Interviewer: The starting design is a nanobody against corrinoid adenosyltransferase from a Bacteroidales bacterium.

The target sequence is: MTKIYTKTGDKGTSGLIGGTRVSKDDIRLDAYGSLDELNAILGLVISELHDKHDAEYVQLIQHQLFRLGSSLATDKTVKDPHFKEPVTEDRLLRMEQEIDDLLSKLPEQDRFILPGGNKSASLCHVARTVCRRAERLTVKVSKIHDVDEGIIVYLNRLSDYLYCLARKACLFDSQEIFWDPAK

The nanobody sequence is: QVQLQESGGGLVQAGGSLRLSCAASGGTKYIKAMGWFRQAPGKEREFVAASSRIVRIRYYADSVRGRFTISRDNAKNTVYLEMNSLKPEDTAVYYCAAADDEILDFRNPELVEFWGQGTQVTVSS

Here is the predicted structure of the unmutated complex.
């Protein structure tokens, strides 16, 4: 049996794509790890979605997040022509179209909604908040390192999509719970 | 960095109307919620109204519900506050506020990420 562990990471370092060794607490690895976490949560979201179109689209988003993570984990000071643009305009436009379609079918709100209502909606909201944290971490990286701005735009739009999806998921078999500011 | 600029304040008679505007510039793609707070002399800054881009929600403090209307022009990244049936107790400095979260309790000013400079509204009896 091949050893499960290597000792390369035991010294608190990790490799970027391109071979550069950095500390495990490097902000690029923090941003990458947050995308990895988001992607895992999207797997949970898919398992609870009732609409096949939505489940298939979220899975396409999982593939896209893998590209974003690879881009964030790449040492841009080492030129690597094998990595392509992590976000194409058509992928962003598709997400915006999905948001618009969801919004056209959702009721307007005059009060804030508590995240929840059912399990599917709750998981979408967890994914949404993790996506927002991933965006913030990516912005921090962008202040120090070269980051494709399309990544930040994509994560921003994804949190919008997940909000709309949460509402649709909640209304499938439940009622939205409105926040009461008096409480 | 996001900057918020209010306009439209002034002096108005009780029962009158006034329209405030707040234009956002610089990094506006990160703004999801925009709204208004107000601060009367000697009082804490209090929430007035908020509007969110993606959830298409308009949300009001009880003291202004039915009298004030918030609206938003997403193309201009501008939020408006239409204030009708004004009362002397509406006298305050009105601050534009913005945040990159549509779910947060916007009534808590500590969750506001960006503030405007404020515009004075004075309602005379």
């Amino acid at each position: 049996m091949t050893k499960i562990y290597t000792k390369t990471g035991d010294k608190g370092t990790s490799g970027l794509i391109g071979g550069t060794r950095v500390s495990k607490d490097d902000i690029r690895l923090d941003a990458y790890g947050s995308l990895d976490e988001l992607n895992a949560i999207l797997g949970l979201v898919i398992s609870e979605l009732h609409d096949k179109h939505d489940a298939e689209y979220v899975q396409l988003i999982q593939h896209q997040l893998f590209r974003l993570g690879s881009s964030l984990a790449t040492d841009k000071t080492v030129k690597d022509p094998h990595f392509k643009e992590p976000v194409t305009e058509d992928r962003l436009l598709r997400m915006e179209q999905e948001i618009d379609d969801l919004l056209s079918k959702l009721p307007e709100q005059d009060r804030f909604i508590l995240p929840g209502g059912n399990k599917s909606a709750s998981l979408c909201h967890v994914a949404r908040t993790v996506c927002r944290r991933a965006e913030r971490l990516t912005v921090k990286v962008s202040k120090i390192h070269d980051v494709d701005e399309g990544i930040i735009v994509y994560l921003n739009r994804l949190s919008d999509y997940l909000y709309c999806l949460a509402r649709k998921a909640c209304l499938f078999d439940s009622q939205e719970i409105f926040w009461d500011p008096a409480k | 960095q996001v900057q918020l600029q209010e306009s439209g304040g002034g002096l108005v008679q009780a029962g009158g109307s006034l329209r405030l505007s707040c234009a956002a510039s610089g990094g506006t793609k990160y703004i999801k919620a925009m709204g208004w707070f107000r601060q009367a002399p000697g009082k804490e800054r209090e929430f007035v109204a908020a509007s969110s881009r993606i959830v298409r929600i308009r949300y009001y403090a009880d003291s202004v519900r039915g009298r004030f209307t918030i609206s938003r022009d997403n193309a201009k990244n501008t939020v408006y506050l239409e204030m009708n049936s004004l009362k002397p107790e509406d006298t305050a400095v009105y601050y534009c506020a913005a945040a990159d979260d549509e779910i947060l309790d916007f009534r808590n000013p500590e969750l506001v990420e960006f503030w405007g400079q404020g515009t004075q509204v004075t309602v005379s009896s």

How does it sit on the target?

Designer: The prediction finds no reliable placement for it. All structures and binding outcomes here come from computation, not experiment. Residues are numbered sequentially along each chain, without an antibody scheme, and CDR1, CDR2 and CDR3 are the nanobody's binding loops. Each candidate is compared with the working design, meaning the best so far.

Interviewer: What happens with K32T, R58H and L104M, one replacement in each binder loop?

Designer: That candidate scores below the start and is dropped. Neither version has a dependable placement, so contacts cannot explain the difference.

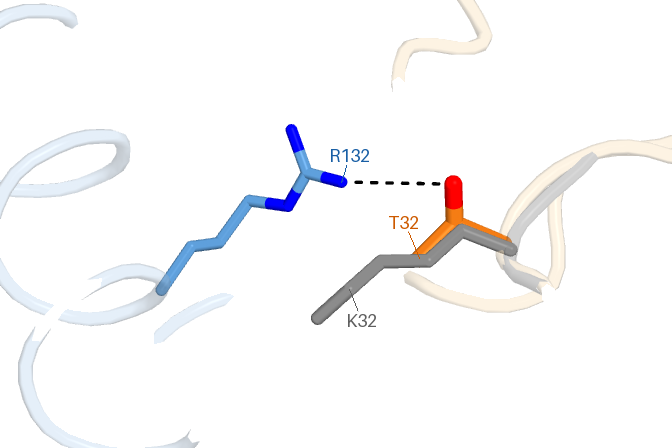
K32T near target Arg132, with the old binder laid onto the new pose, the old side chain gray, the new one orange and target residues blue. The close-ups each come from a single predicted structure, whose polar contacts are dashed; the text follows the consensus of the predictions, so the two can differ.

Interviewer: And D101W, in CDR3?

Designer: It scores about level with the start, which stays the working design. The tryptophan only grazes the target's Arg132 and Arg136, apparently making little use of its large ring.

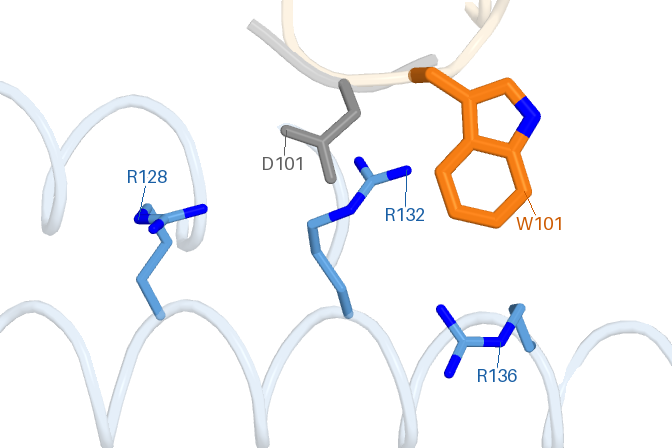
D101W beside target Arg128, Arg132 and Arg136.

Interviewer: What about K32R in CDR1, with R53Y and R56K in CDR2?

Designer: Predicted binding is essentially unchanged, and none is kept. The placement remains too uncertain to interpret these side chains.

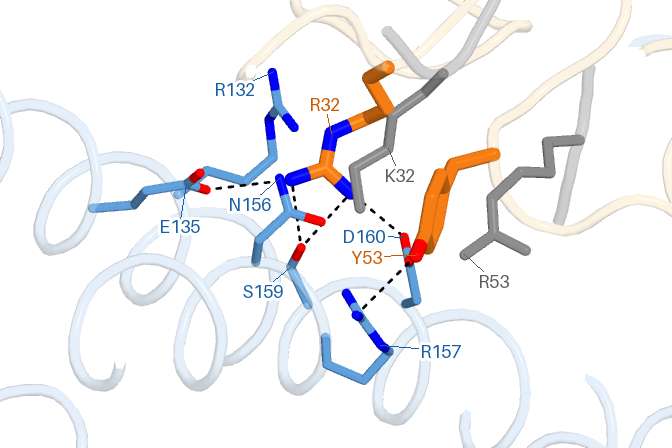
K32R and R53Y with target Arg132, Asn156, Arg157 and Asp160.

Interviewer: What does I54R do in CDR2?

Designer: It is predicted to boost binding and enters the working design. Where the isoleucine had no trustworthy placement, the arginine forms a salt bridge, a pairing of opposite charges, with target Glu96. It also lies against the target's Arg157 and Asp160. The bridge plausibly helps locate the loop, despite the nearby positive charge of Arg157.

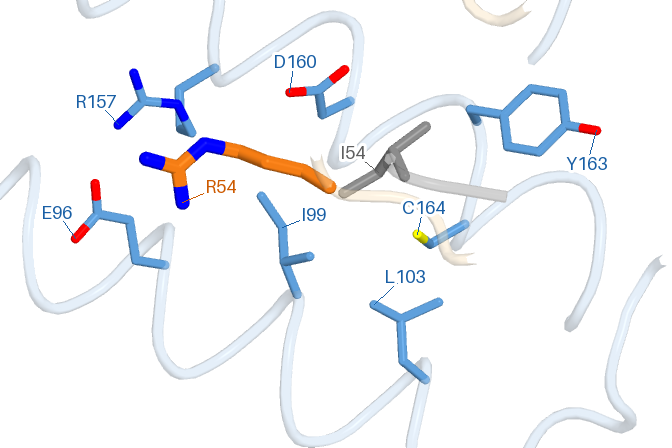
I54R among target Glu96, Arg157 and Asp160.

Interviewer: How do K29L in CDR1, R58T in CDR2 and R107P in CDR3 fare?

Designer: The modelled interface holds about steady, so they are not adopted. Binder position 29 trades a salt bridge to target Glu149 for contact with Val153. Position 58 loses its bridge to target Glu108 but keeps a backbone hydrogen bond to Gln109. Proline at 107 still meets target Phe112, though no longer Trp179, and binder Arg65 loses its bridge to target Asp110. These salt bridges seem dispensable, or their loss is offset.

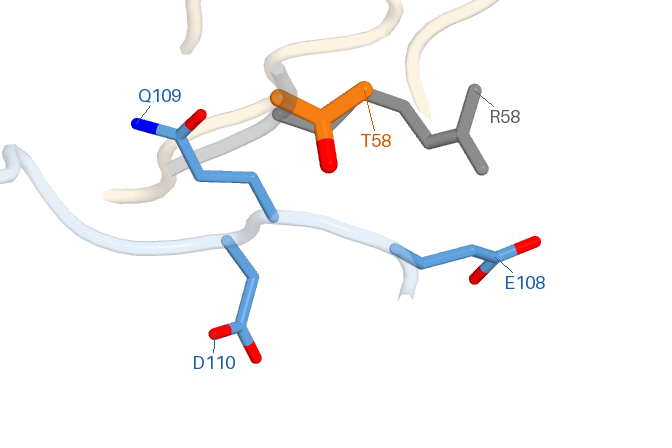
R58T alongside target Glu108, Gln109 and Asp110.

Interviewer: Suppose K32R and R58K are combined with I103R in CDR3?

Designer: This is expected to hurt badly, and the candidate is discarded. In the working design, binder Lys32 bridges to target Asp160 and hydrogen-bonds to Ser159 and the Asn156 backbone. Binder Arg58 pairs with target Glu108, and binder Ile103 rests on target Phe112. With the replacements, the nanobody has no reliable placement at all. Arginine may fit the lysine's site poorly, or bring charge to a hydrophobic contact, but the effects cannot be separated.

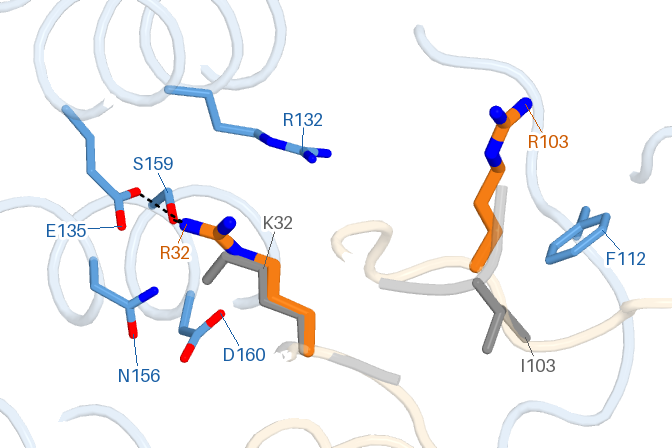
K32R and I103R with target Phe112, Asn156, Ser159 and Asp160.

Interviewer: What comes of V55L in CDR2?

Designer: The modelled interface improves, and leucine is carried forward. Valine touches the target's Asp160, Tyr163 and Cys164, while leucine keeps Asp160 and Tyr163. The longer side chain may fit this helix face better, though the contacts alone don't explain the gain.

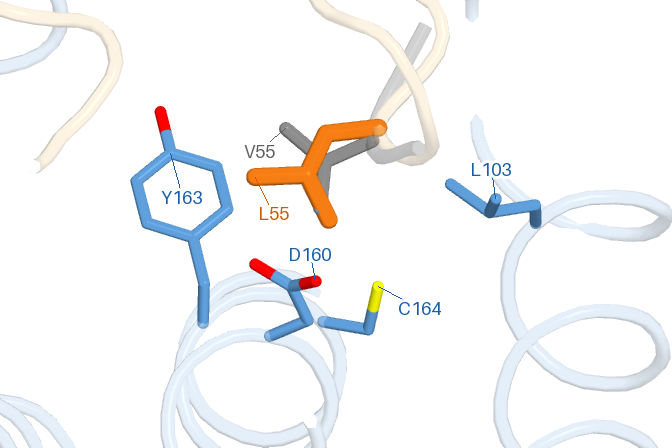
V55L beside target Asp160, Tyr163 and Cys164.

Interviewer: And Y30I in CDR1, together with R58T and D101V?

Designer: This candidate scores far above the working design and takes its place. Binder Tyr30 hydrogen-bonds to target Glu149 and touches Ile152, whereas isoleucine settles against Val153 and Asn156, with its backbone bonding to Asn156. Binder Thr58 keeps the backbone link to target Gln109 without the Glu108 bridge. Binder Val101 gives up a bridge to target Arg132 and merely brushes it.

Elsewhere, the backbone of binder Lys29 now bonds to target Arg157, binder Lys32 leans on target Arg132, and binder Asp100 approaches the like-charged target Glu135. Closer seating of CDR1 is a reasonable inference, but no single replacement can take the credit.

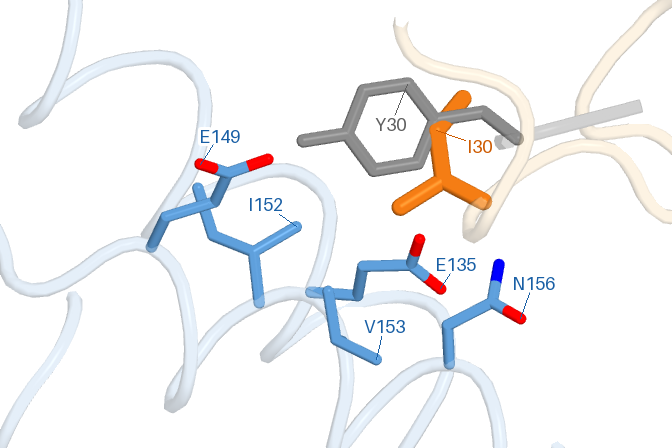
Y30I with target Glu149, Ile152, Val153 and Asn156.

Interviewer: What does K29L do alone?

Designer: It makes no appreciable difference to predicted binding, so lysine stays. Either residue touches target Val153 and bonds through its backbone to Arg157, which suggests the charge matters little here.

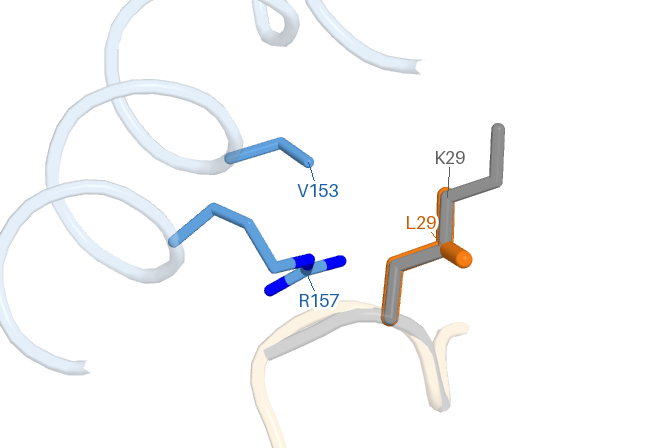
K29L next to target Val153 and Arg157.

Interviewer: How about K32Q?

Designer: The modelled interface deteriorates sharply, and lysine is retained. Glutamine still hydrogen-bonds to the target's Asn156 and Asp160, but the Asp160 salt bridge, the Ser159 hydrogen bond and the contact with Arg132 disappear. Binder Glu102 picks up contact with target Arg132 without making up the loss. Since this replacement comes alone, it singles out binder Lys32 as important, probably because a neutral amide cannot stand in for its charged tip.

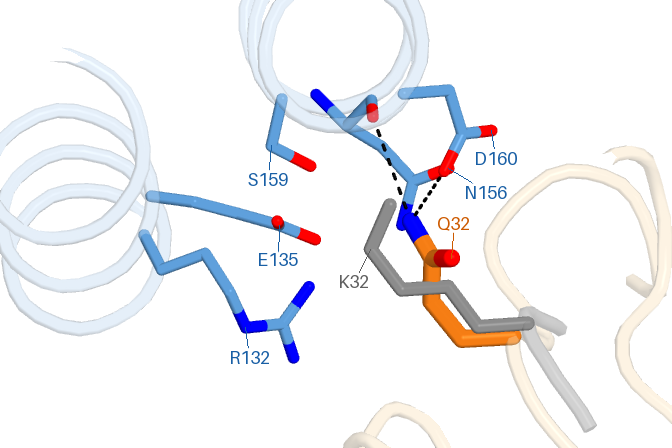
K32Q among target Arg132, Asn156, Ser159 and Asp160.

Interviewer: What follows from reversing a charge with R54D?

Designer: It is predicted to diminish binding, so arginine remains. Aspartate gains a salt bridge with target Arg157, but forfeits the one with Glu96 and sits near the negative Asp160. With acidic target residues close by, the long, positive side chain appears the better match.

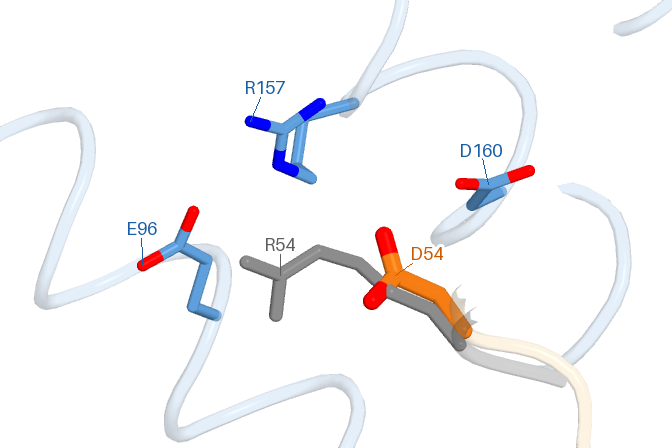
R54D with target Glu96, Arg157 and Asp160.

Interviewer: Where do I30F, R54I and T58R leave things?

Designer: They score below the working design and are set aside. Binder Phe30 keeps the backbone bond to target Asn156 while spreading over Glu149, Ile152 and Val153. Binder Ile54 touches the target's Ile99, Arg157 and Asp160 but cannot bridge to Glu96. Binder Arg58 only skims the target loop, losing the backbone bond to Gln109. These losses may outweigh a new salt bridge from binder Arg56 to target Asp100.

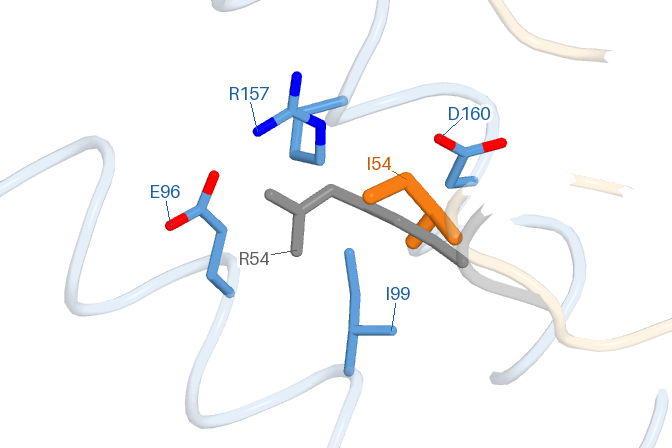
R54I near target Glu96, Ile99, Arg157 and Asp160.

Interviewer: What is the effect of E102L in CDR3?

Designer: It is expected to hurt, and glutamate stays. Binder Glu102 forms a salt bridge with target Arg128, which leucine hardly reaches. Losing that charge pairing is the likely cost.

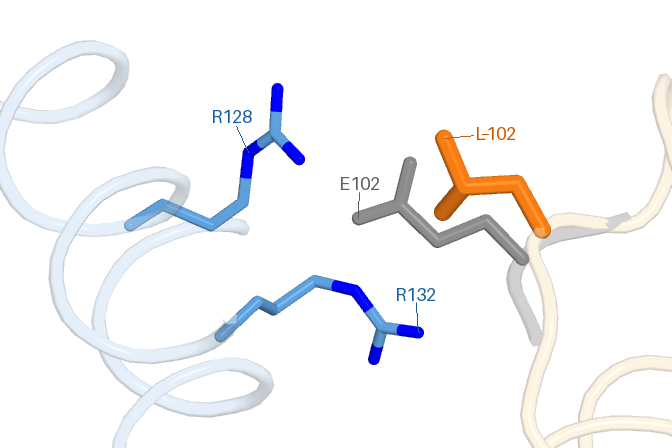
E102L beside target Arg128 and Arg132.

Interviewer: And R54S, L55M and T58P, all in CDR2?

Designer: That candidate scores far below the working design and goes no further. Binder Ser54 hydrogen-bonds to target Asp160 but loses Glu96, and binder Met55 retains only target Tyr163. Proline at 58 has no stable target contact. It lacks a backbone amide hydrogen and restricts the chain's shape, either of which could break the link to target Gln109.

The whole nanobody also shifts. Its Ile57 leaves target Tyr163 and its Asp100 loses a hydrogen bond to target Asn156, although its Glu102 gains a bridge to target Arg132. The blame cannot be assigned to one replacement.

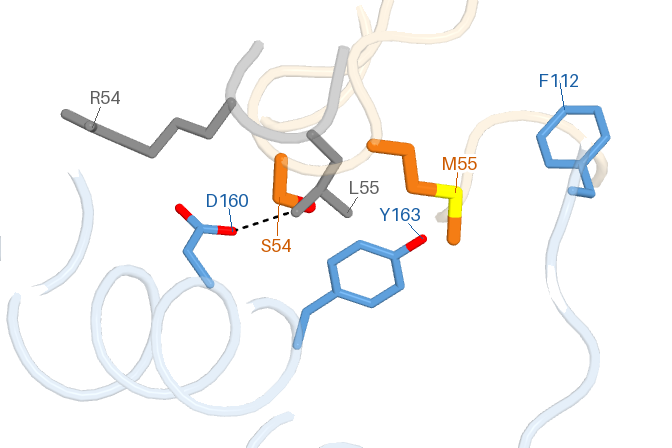
R54S and L55M with target Phe112, Asp160 and Tyr163, the old binder laid onto the new pose.

Interviewer: What happens with K29Q?

Designer: It scores much the same, leaving the working design as it is. Glutamine loses contact with target Val153 but preserves the backbone bond to Arg157. As with leucine, the main chain seems to be what counts here.

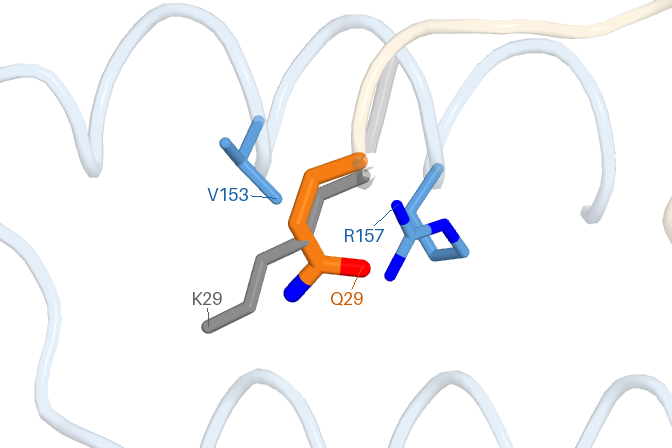
K29Q near target Val153 and Arg157.

Interviewer: How do D100N, I103M and R107L fare in CDR3?

Designer: Together they are expected to help, and all are kept. Binder Asp100 bridges to target Arg132 but lies near the negative Glu135. Asparagine hydrogen-bonds to both, while preserving the bond to target Asn156 and its own backbone bond to Arg132. Binder Glu102 now bridges to Arg132 as well. Binder Met103 and Leu107 stay against target Phe112, though position 107 lets go of target Trp179. Relief of charge repulsion is plausible, but no candidate isolates it.

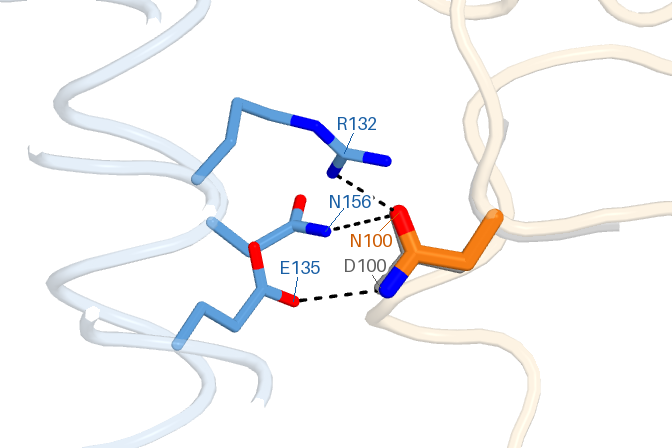
D100N among target Arg132, Glu135 and Asn156.

Interviewer: What about R54P, L55E and R56V in CDR2?

Designer: They are predicted to diminish binding greatly, and none is adopted. Binder Pro54 touches the target's Asp160 and Tyr163 but loses the Glu96 bridge. Binder Glu55 puts a charge against target Gln109 and Tyr163, while binder Val56 maintains contact with target Leu103. Although binder Arg53 gains a bridge to target Asp160, binder Ile57 parts from target Tyr163, and binder Thr58 loses its backbone bond to target Gln109. The combination appears to disturb how the loop sits.

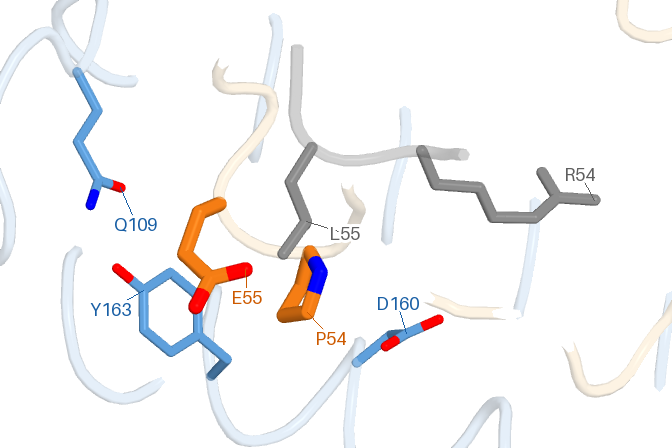
R54P and L55E with target Gln109, Asp160 and Tyr163, the old binder laid onto the new pose.

Interviewer: Which design comes out best overall?

Designer: The one carrying Y30I, I54R, V55L, R58T, D100N, D101V, I103M and R107L. It scores far above the start, and its interface is confidently predicted.

Its sequence is: QVQLQESGGGLVQAGGSLRLSCAASGGTKIIKAMGWFRQAPGKEREFVAASSRRLRITYYADSVRGRFTISRDNAKNTVYLEMNSLKPEDTAVYYCAAANVEMLDFLNPELVEFWGQGTQVTVSS

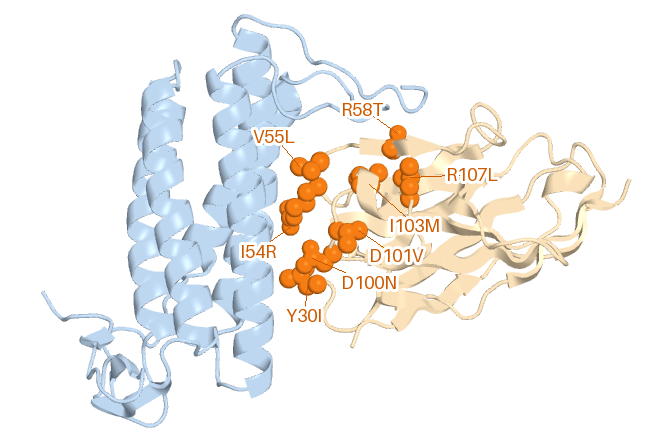
The whole final complex, with the target pale blue, the binder pale orange and side chains that differ from the start as orange spheres.

Interviewer: What does this target want from a binder?

Designer: The predictions favor well-placed charges facing its helices: lysine at binder position 32 for target Asp160 and Ser159, arginine at 54 for target Glu96, and glutamate at 102 for target Arg128 and Arg132. Single replacements support each choice, as well as leucine at 55 against target Tyr163.

With less direct evidence, they favor isoleucine at 30 against target Val153 and Asn156, and a neutral hydrogen-bonding residue at 100 between target Arg132 and Glu135. The binder's Tyr59, Met103, Leu104 and Leu107 supply a hydrophobic surface for target Phe112, with Leu104 also reaching target Trp179. Backbone bonds from binder positions 29, 30 and 58 round out the interface, and position 29 tolerates varied side chains.

The predictions argue against neutralizing binder positions 32 or 102, or reversing the charge at 54. They also disfavor the proline-containing CDR2 combinations, which lose both the salt bridge to target Glu96 and the backbone link to target Gln109.